# Pairing a minibinder with the strands of a VOC family protein

How does a small protein hold on to exposed β-strands? Their edges offer backbone hydrogen bonds that demand precise alignment, while their faces mix greasy side chains with charged ones that are costly to bury. That was the problem posed by this VOC family protein from a Dehalococcoidia bacterium.

The target: MPHHTEFYPMPMFPTLSVLDIGVSASWYTEQVGFSRVFAIPGTGGEVALEHLSWNKYADLLLVPETSAPYPVQAKGKGISLSFLAQTETIDDMAARLEANGVEIAEGPVNRPWNTRDIVIIDPDGFRLIFFEPIDISRTFEDVIEQSSGQR

The starting 64-residue minibinder: GKRKYKYPFADPIEDANGNELEPLDDIEVEEDEDTGTRKATITLAETDKDGNTSERKLELEEKR

Nobody measured binding here; every structure and outcome came from a prediction model.

The binder's first strand paired with the backbone of target Glu6 and Tyr8, while later strands covered target Phe38, Ile40 and Pro41. Each mutant was compared with the parent sequence, meaning the best design so far. Residues belong to the binder unless assigned to the target.

## Aspartate in place of Asn19, isoleucine in place of Pro23, glutamine in place of Glu62

The model said these mutations left the interface about as strong as before. Asp19 preserved asparagine's hydrogen bond to target Thr43, and Ile23 reached target Ile40, but Ala16 lost hold of target Glu46. The parent sequence stayed.

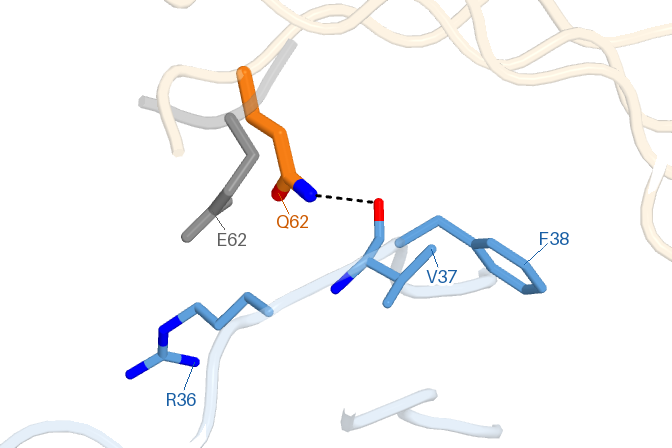
Glutamine in place of Glu62 near target Arg36, Val37 and Phe38, with old side chains gray, new ones orange and target residues blue. The close-ups each come from a single predicted structure, whose polar contacts are dashed; the text counts only contacts that most of the models share.

## Glutamine in place of Glu62

Alone, Gln62 was expected to leave the complex essentially unchanged in strength. Glutamate had only grazed target Arg36, and the neutral amide brushed more neighbors without settling against any. It was not kept.

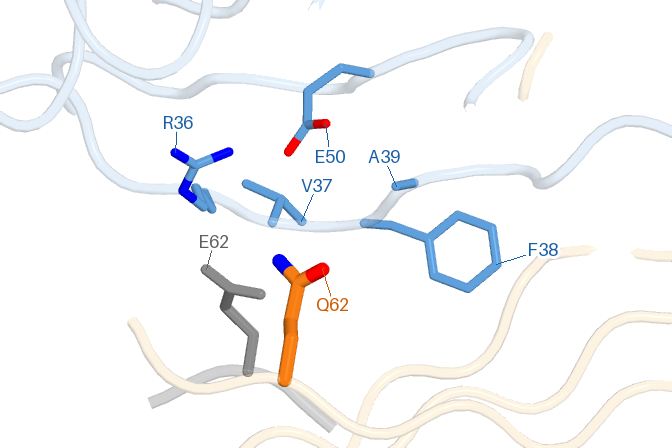
Glutamine in place of Glu62, with target Arg36, Phe38 and Glu50.

## Histidine in place of Tyr5, arginine in place of Glu14, arginine in place of Glu46

For predicted binding, this combination was very harmful. The model could no longer place the binder reliably. Tyr5 had rested against target Tyr8, Val37 and His51, whereas both glutamates were peripheral. The smaller, more polar ring was therefore a suspect, although the charge reversals could also have mattered.

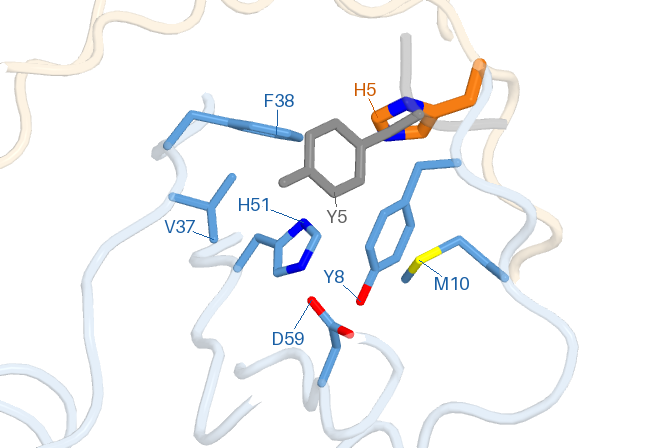
Histidine in place of Tyr5, overlaid on the parent's pose near target Tyr8, Val37 and His51.

## Tyrosine in place of Lys6, aspartate in place of Glu59, glutamine in place of Glu62

Here predicted binding was enhanced, and this mutant became the parent sequence. Tyr6 retained lysine's backbone bond to target Tyr8 and laid its ring against target Phe7 and Pro9. Gln62 now settled on target Arg36 and Phe38, while Asp59 made no lasting contact. Aromatic packing was a plausible source of the gain, but Tyr6 was never tested alone.

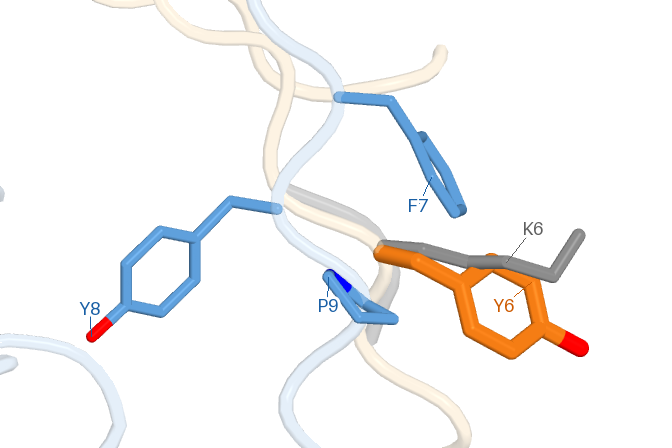
Tyrosine in place of Lys6, with target Phe7, Tyr8 and Pro9.

## Tyrosine in place of Phe9, leucine in place of Ala16, lysine in place of Glu46

This mutant was predicted to bind more loosely and was dropped. Leu16 and Lys46 engaged target Glu46 and Thr43, respectively, but Tyr9 gave up phenylalanine's contact with target Leu49. Pro8 also left target Phe13, suggesting a disturbed binder loop.

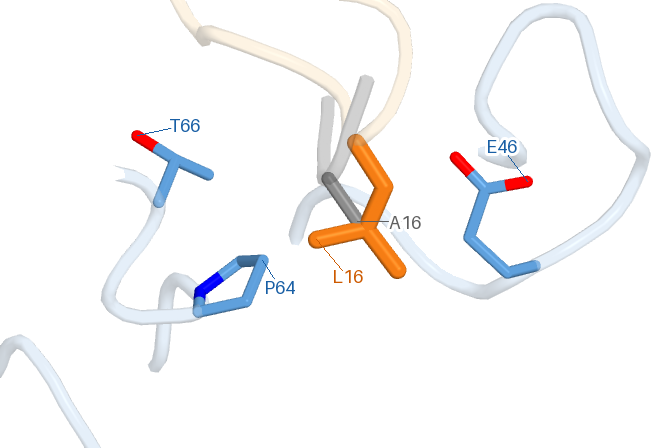
Leucine in place of Ala16, with target Glu46, Pro64 and Thr66.

## Arginine in place of Lys4, alanine in place of Val29, tyrosine in place of Leu60

The computed affinity came out behind the parent's. Arg4 maintained the strand pairing and reached target Phe7. However, the smaller Ala29 nearly lost target Phe38, and Tyr60 traded target Pro41 for Val37 and Ala39. A poorer fit around that hydrophobic patch may have been responsible.

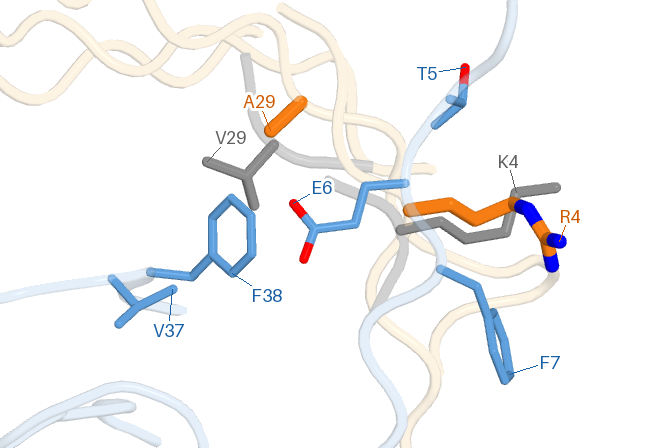
Arginine in place of Lys4 and alanine in place of Val29, with target residues including Phe7 and Phe38.

## Proline in place of Ala40

The model said Pro40 greatly weakened the interface. Like alanine, it touched target Phe38, but Arg38 and Gln62 slipped off target Arg36. Proline lacks a backbone NH and restricts backbone geometry, so it probably distorted the binder strand.

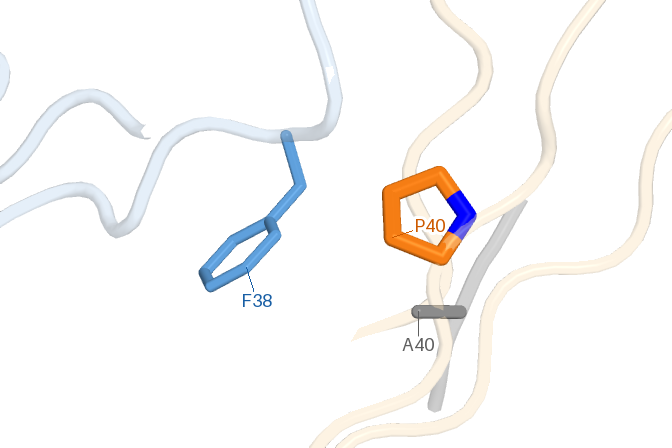
Proline in place of Ala40, beside target Phe38.

## Histidine in place of Lys2, tyrosine in place of Ile42, methionine in place of Leu60

These mutations were expected to weaken the complex. His2 added hydrogen bonds to target His3 and His4, and Tyr42 stayed on target Phe38. Met60, however, lost target Pro41, and Tyr7 lost target Leu61. The added polar contacts apparently could not offset the lost packing.

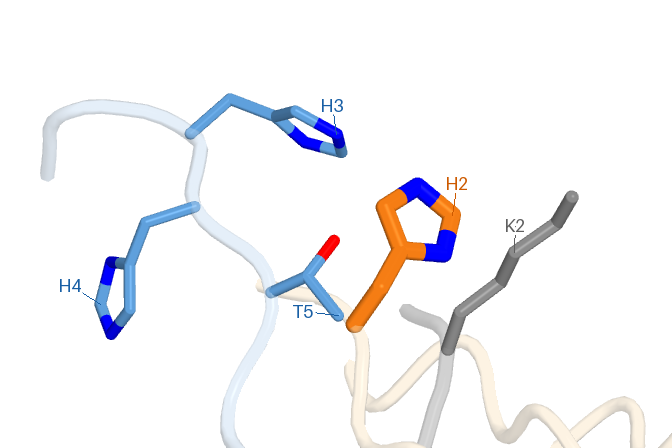
Histidine in place of Lys2, with target His3, His4 and Thr5.

## Valine in place of Leu21

For predicted binding, Val21 was inconsequential and was not retained. Both side chains merely skimmed the target from Ile40 to Thr43, so shortening this one presumably sacrificed little.

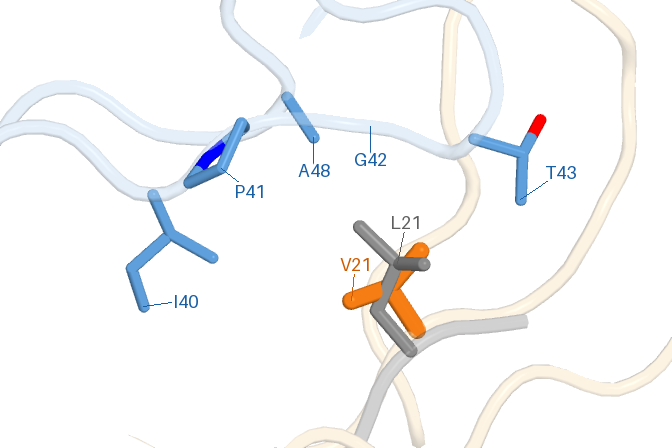
Valine in place of Leu21, near target Ile40 to Thr43 and Ala48.

## Isoleucine in place of Ala10

With Ile10, modelled binding was enhanced, giving a new parent sequence. Alanine had made no lasting contact, whereas isoleucine reached target Leu49 as Phe9 withdrew from it. The longer, branched side chain likely covered that hydrophobic surface better.

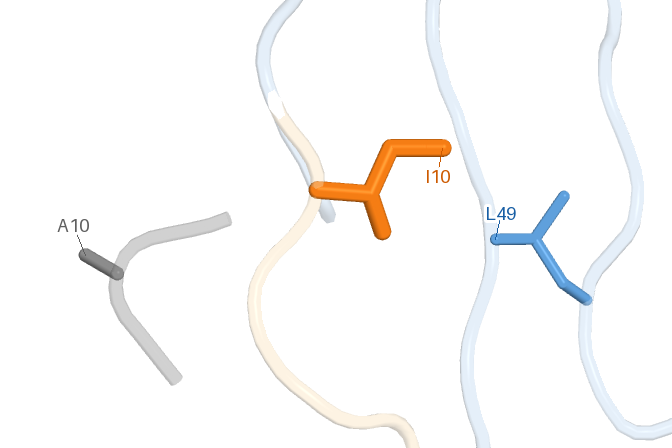
Isoleucine in place of Ala10 beside target Leu49, with the old binder overlaid on the new pose.

## Lysine in place of Tyr5, histidine in place of Ile10, tyrosine in place of Ala16

This mutant was predicted to bind far more loosely. Its pose shifted: Lys5 made backbone bonds to target Glu6 and Tyr8 but lost tyrosine's packing, His10 left target Leu49 for Phe13, and Tyr16 reached target Pro64. The paired strand seemed to have slipped out of register, and Arg3 lost its salt bridge to target Glu6.

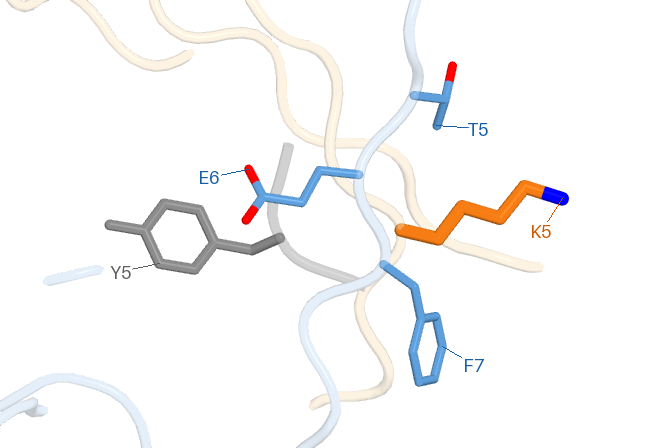
Lysine in place of Tyr5 near target Thr5, Glu6 and Phe7, with the old binder overlaid on the new pose.

## Tryptophan in place of Tyr5, asparagine in place of Tyr7, lysine in place of Val29

Computed affinity fell far behind, with no dependable pose to inspect. Tyr7 had touched target Met10 and hydrogen-bonded to target His51, which the shorter asparagine might not reach. Trp5 added bulk, and Lys29 put charge where valine had met target Phe38. Any of these could have contributed.

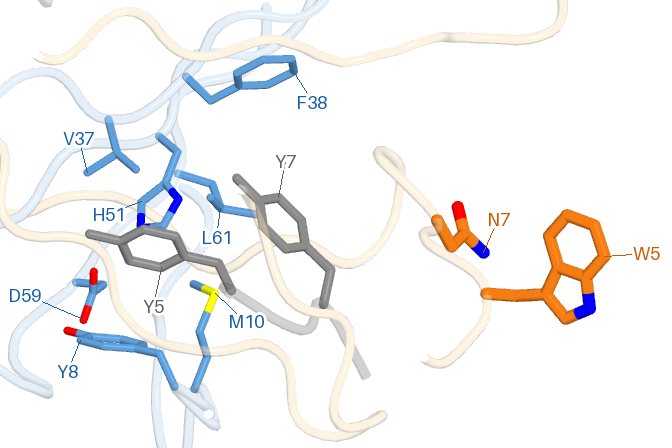
Tryptophan in place of Tyr5 and asparagine in place of Tyr7, overlaid on the parent's pose near target Tyr8, Met10 and His51.

## Leucine in place of Glu14, tyrosine in place of Asn19, valine in place of Leu60

The model said this trio severely weakened the interface. It found no trustworthy arrangement, so the cause remained uncertain. In the parent, Glu14 had touched target Thr66, Asn19 had hydrogen-bonded to target Thr43, and Leu60 had spanned target Phe38 and Pro41, perhaps too far for valine.

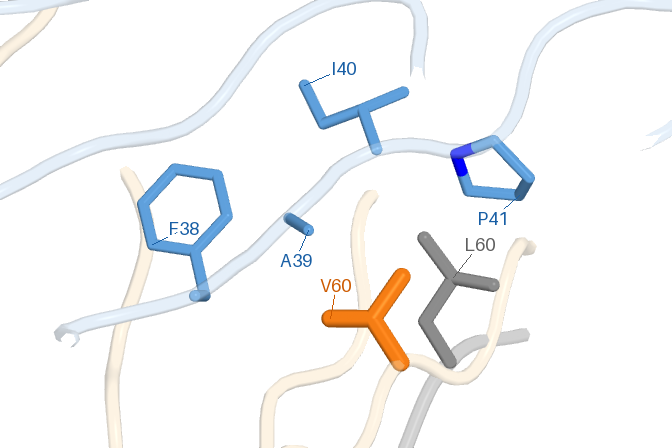
Valine in place of Leu60, with target Phe38 to Pro41.

## Arginine in place of Phe9

Arg9 was expected to leave binding about the same, and the parent stood. With Ile10 covering target Leu49, Phe9 had only grazed target Phe13. Arginine made no lasting contact, suggesting that this position now contributed little.

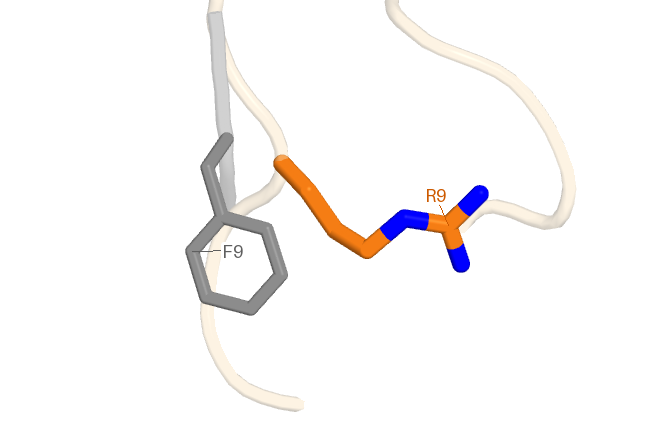
Arginine in place of Phe9, with no target residue close enough to draw.

## Isoleucine in place of Lys4, glutamine in place of Tyr6, phenylalanine in place of Gln62

For predicted binding, these mutations were harmful. Ile4 and Gln6 preserved the strand pairing and touched target Phe7. Phe62, lacking a side-chain amide, lost the hydrogen bond that Gln62 had by then formed with the backbone of target Ala39. Ile10 and Val29 also lost their packing, so the cost may have been shared.

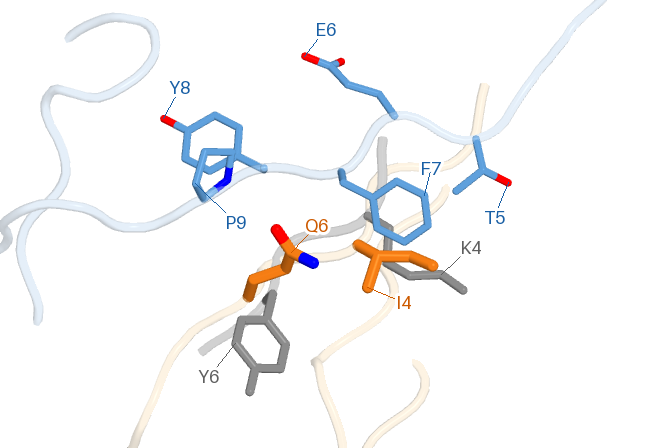
Isoleucine in place of Lys4 and glutamine in place of Tyr6, along target Thr5 to Pro9.

## Leucine in place of Ala40, phenylalanine in place of Ile42, isoleucine in place of Leu60

Here predicted binding was sharply diminished, and no reliable pose emerged. The original residues had covered target Phe38, Ile40 and Pro41. Every replacement was hydrophobic, so excess bulk or altered branching was a likelier problem than polarity.

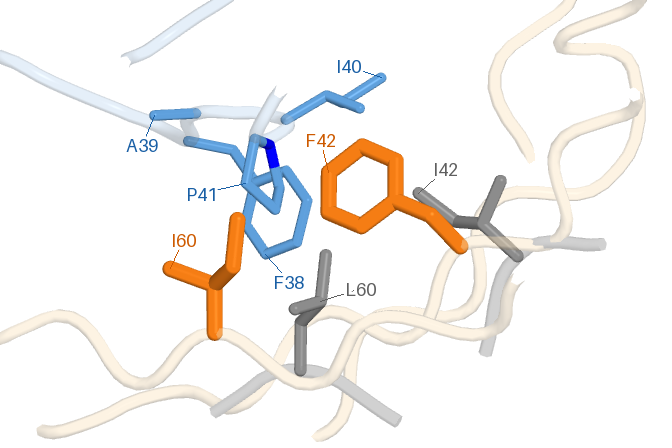
Isoleucine in place of Leu60 and phenylalanine in place of Ile42, overlaid on the parent's pose near target Phe38 to Pro41.

## Isoleucine in place of Lys4, leucine in place of Tyr6, tyrosine in place of Arg38

This mutant was predicted to bind much more loosely. The strand pairing survived, and Leu6 touched target Phe7 and Pro9. Tyr38 stayed on target Val37 but lost arginine's hydrogen bond to that backbone and its contact with target Phe38. These modest changes did not explain so large a drop.

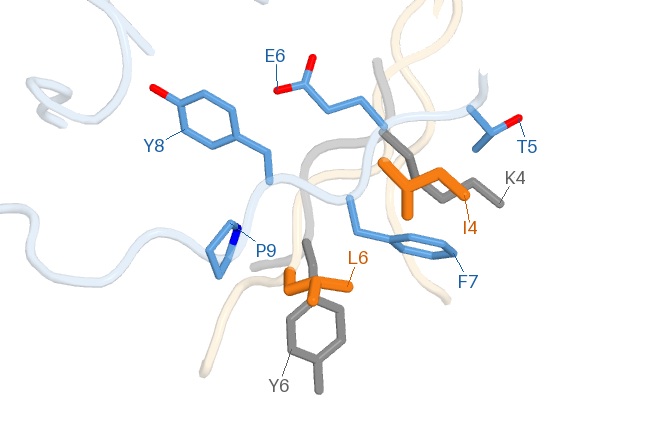
Isoleucine in place of Lys4 and leucine in place of Tyr6, along target Thr5 to Pro9.

## Isoleucine in place of Glu20, tyrosine in place of Arg38, isoleucine in place of Glu46

The computed affinity came out ahead, and all three mutations were kept. Tyr38 again rested on target Val37, so it was unlikely to explain the previous drop by itself. Ile20 made no lasting contact, and Ile46 touched target Thr43 as glutamate had. Glu14 and Ala16 gained backbone hydrogen bonds to target Ser67 and Glu46, respectively. Removing negative charge near the acidic target loop may have helped, but no single mutation could be credited.

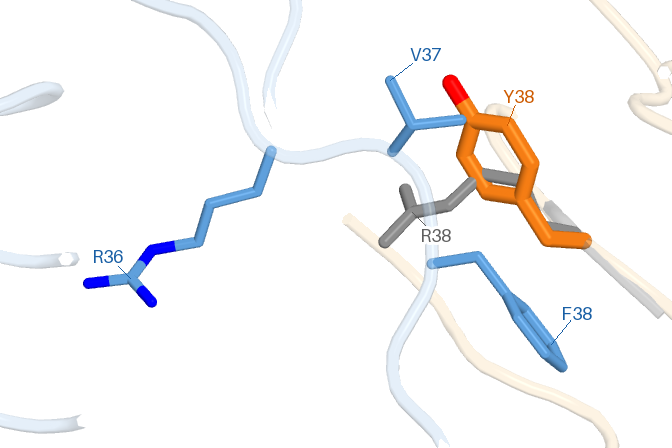
Tyrosine in place of Arg38, with target Arg36, Val37 and Phe38.

## What this target wants from a binder

That last mutant was the best overall, with a confidently modelled interface and predicted binding far better than the starting design's. It carried Tyr6, Ile10, Ile20, Tyr38, Ile46, Asp59 and Gln62.

The final sequence: GKRKYYYPFIDPIEDANGNILEPLDDIEVEEDEDTGTYKATITLAITDKDGNTSERKLDLEQKR

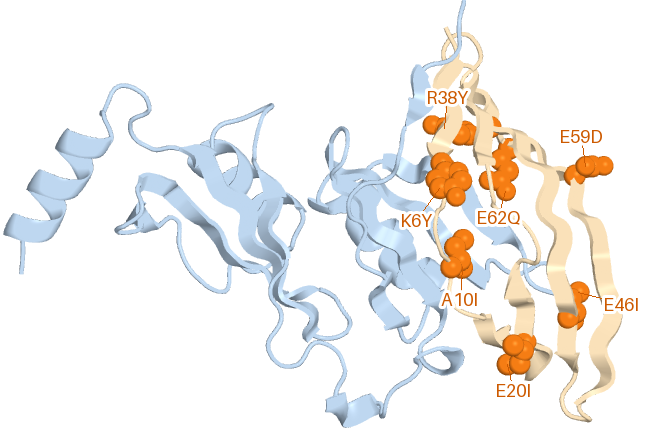
The final complex, with the target pale blue, the binder pale orange and side chains that differ from the start as orange spheres.

The predictions favored a binder strand paired through positions 2, 4 and 6 with target Glu6 and Tyr8. They favored tyrosines at 5 and 7 near target His51, tyrosine at 6 against target Phe7, and isoleucine at 10 against target Leu49. Over target Phe38, Ile40 and Pro41, they favored compact hydrophobic residues: Val29, Ala40, Ile42 and Leu60. Polar side chains completed the interface, with Asp15, Asn17 and Asn19 bonding to target Thr43, and Gln62 to the backbone of target Ala39.

Position 21 tolerated valine, and position 9 tolerated arginine once Ile10 was present. The clearest thing to avoid was proline at strand position 40. Every mutant that replaced Tyr5, Tyr6 or Leu60 also fared worse in the model, though always with other mutations present, so those warnings were less certain.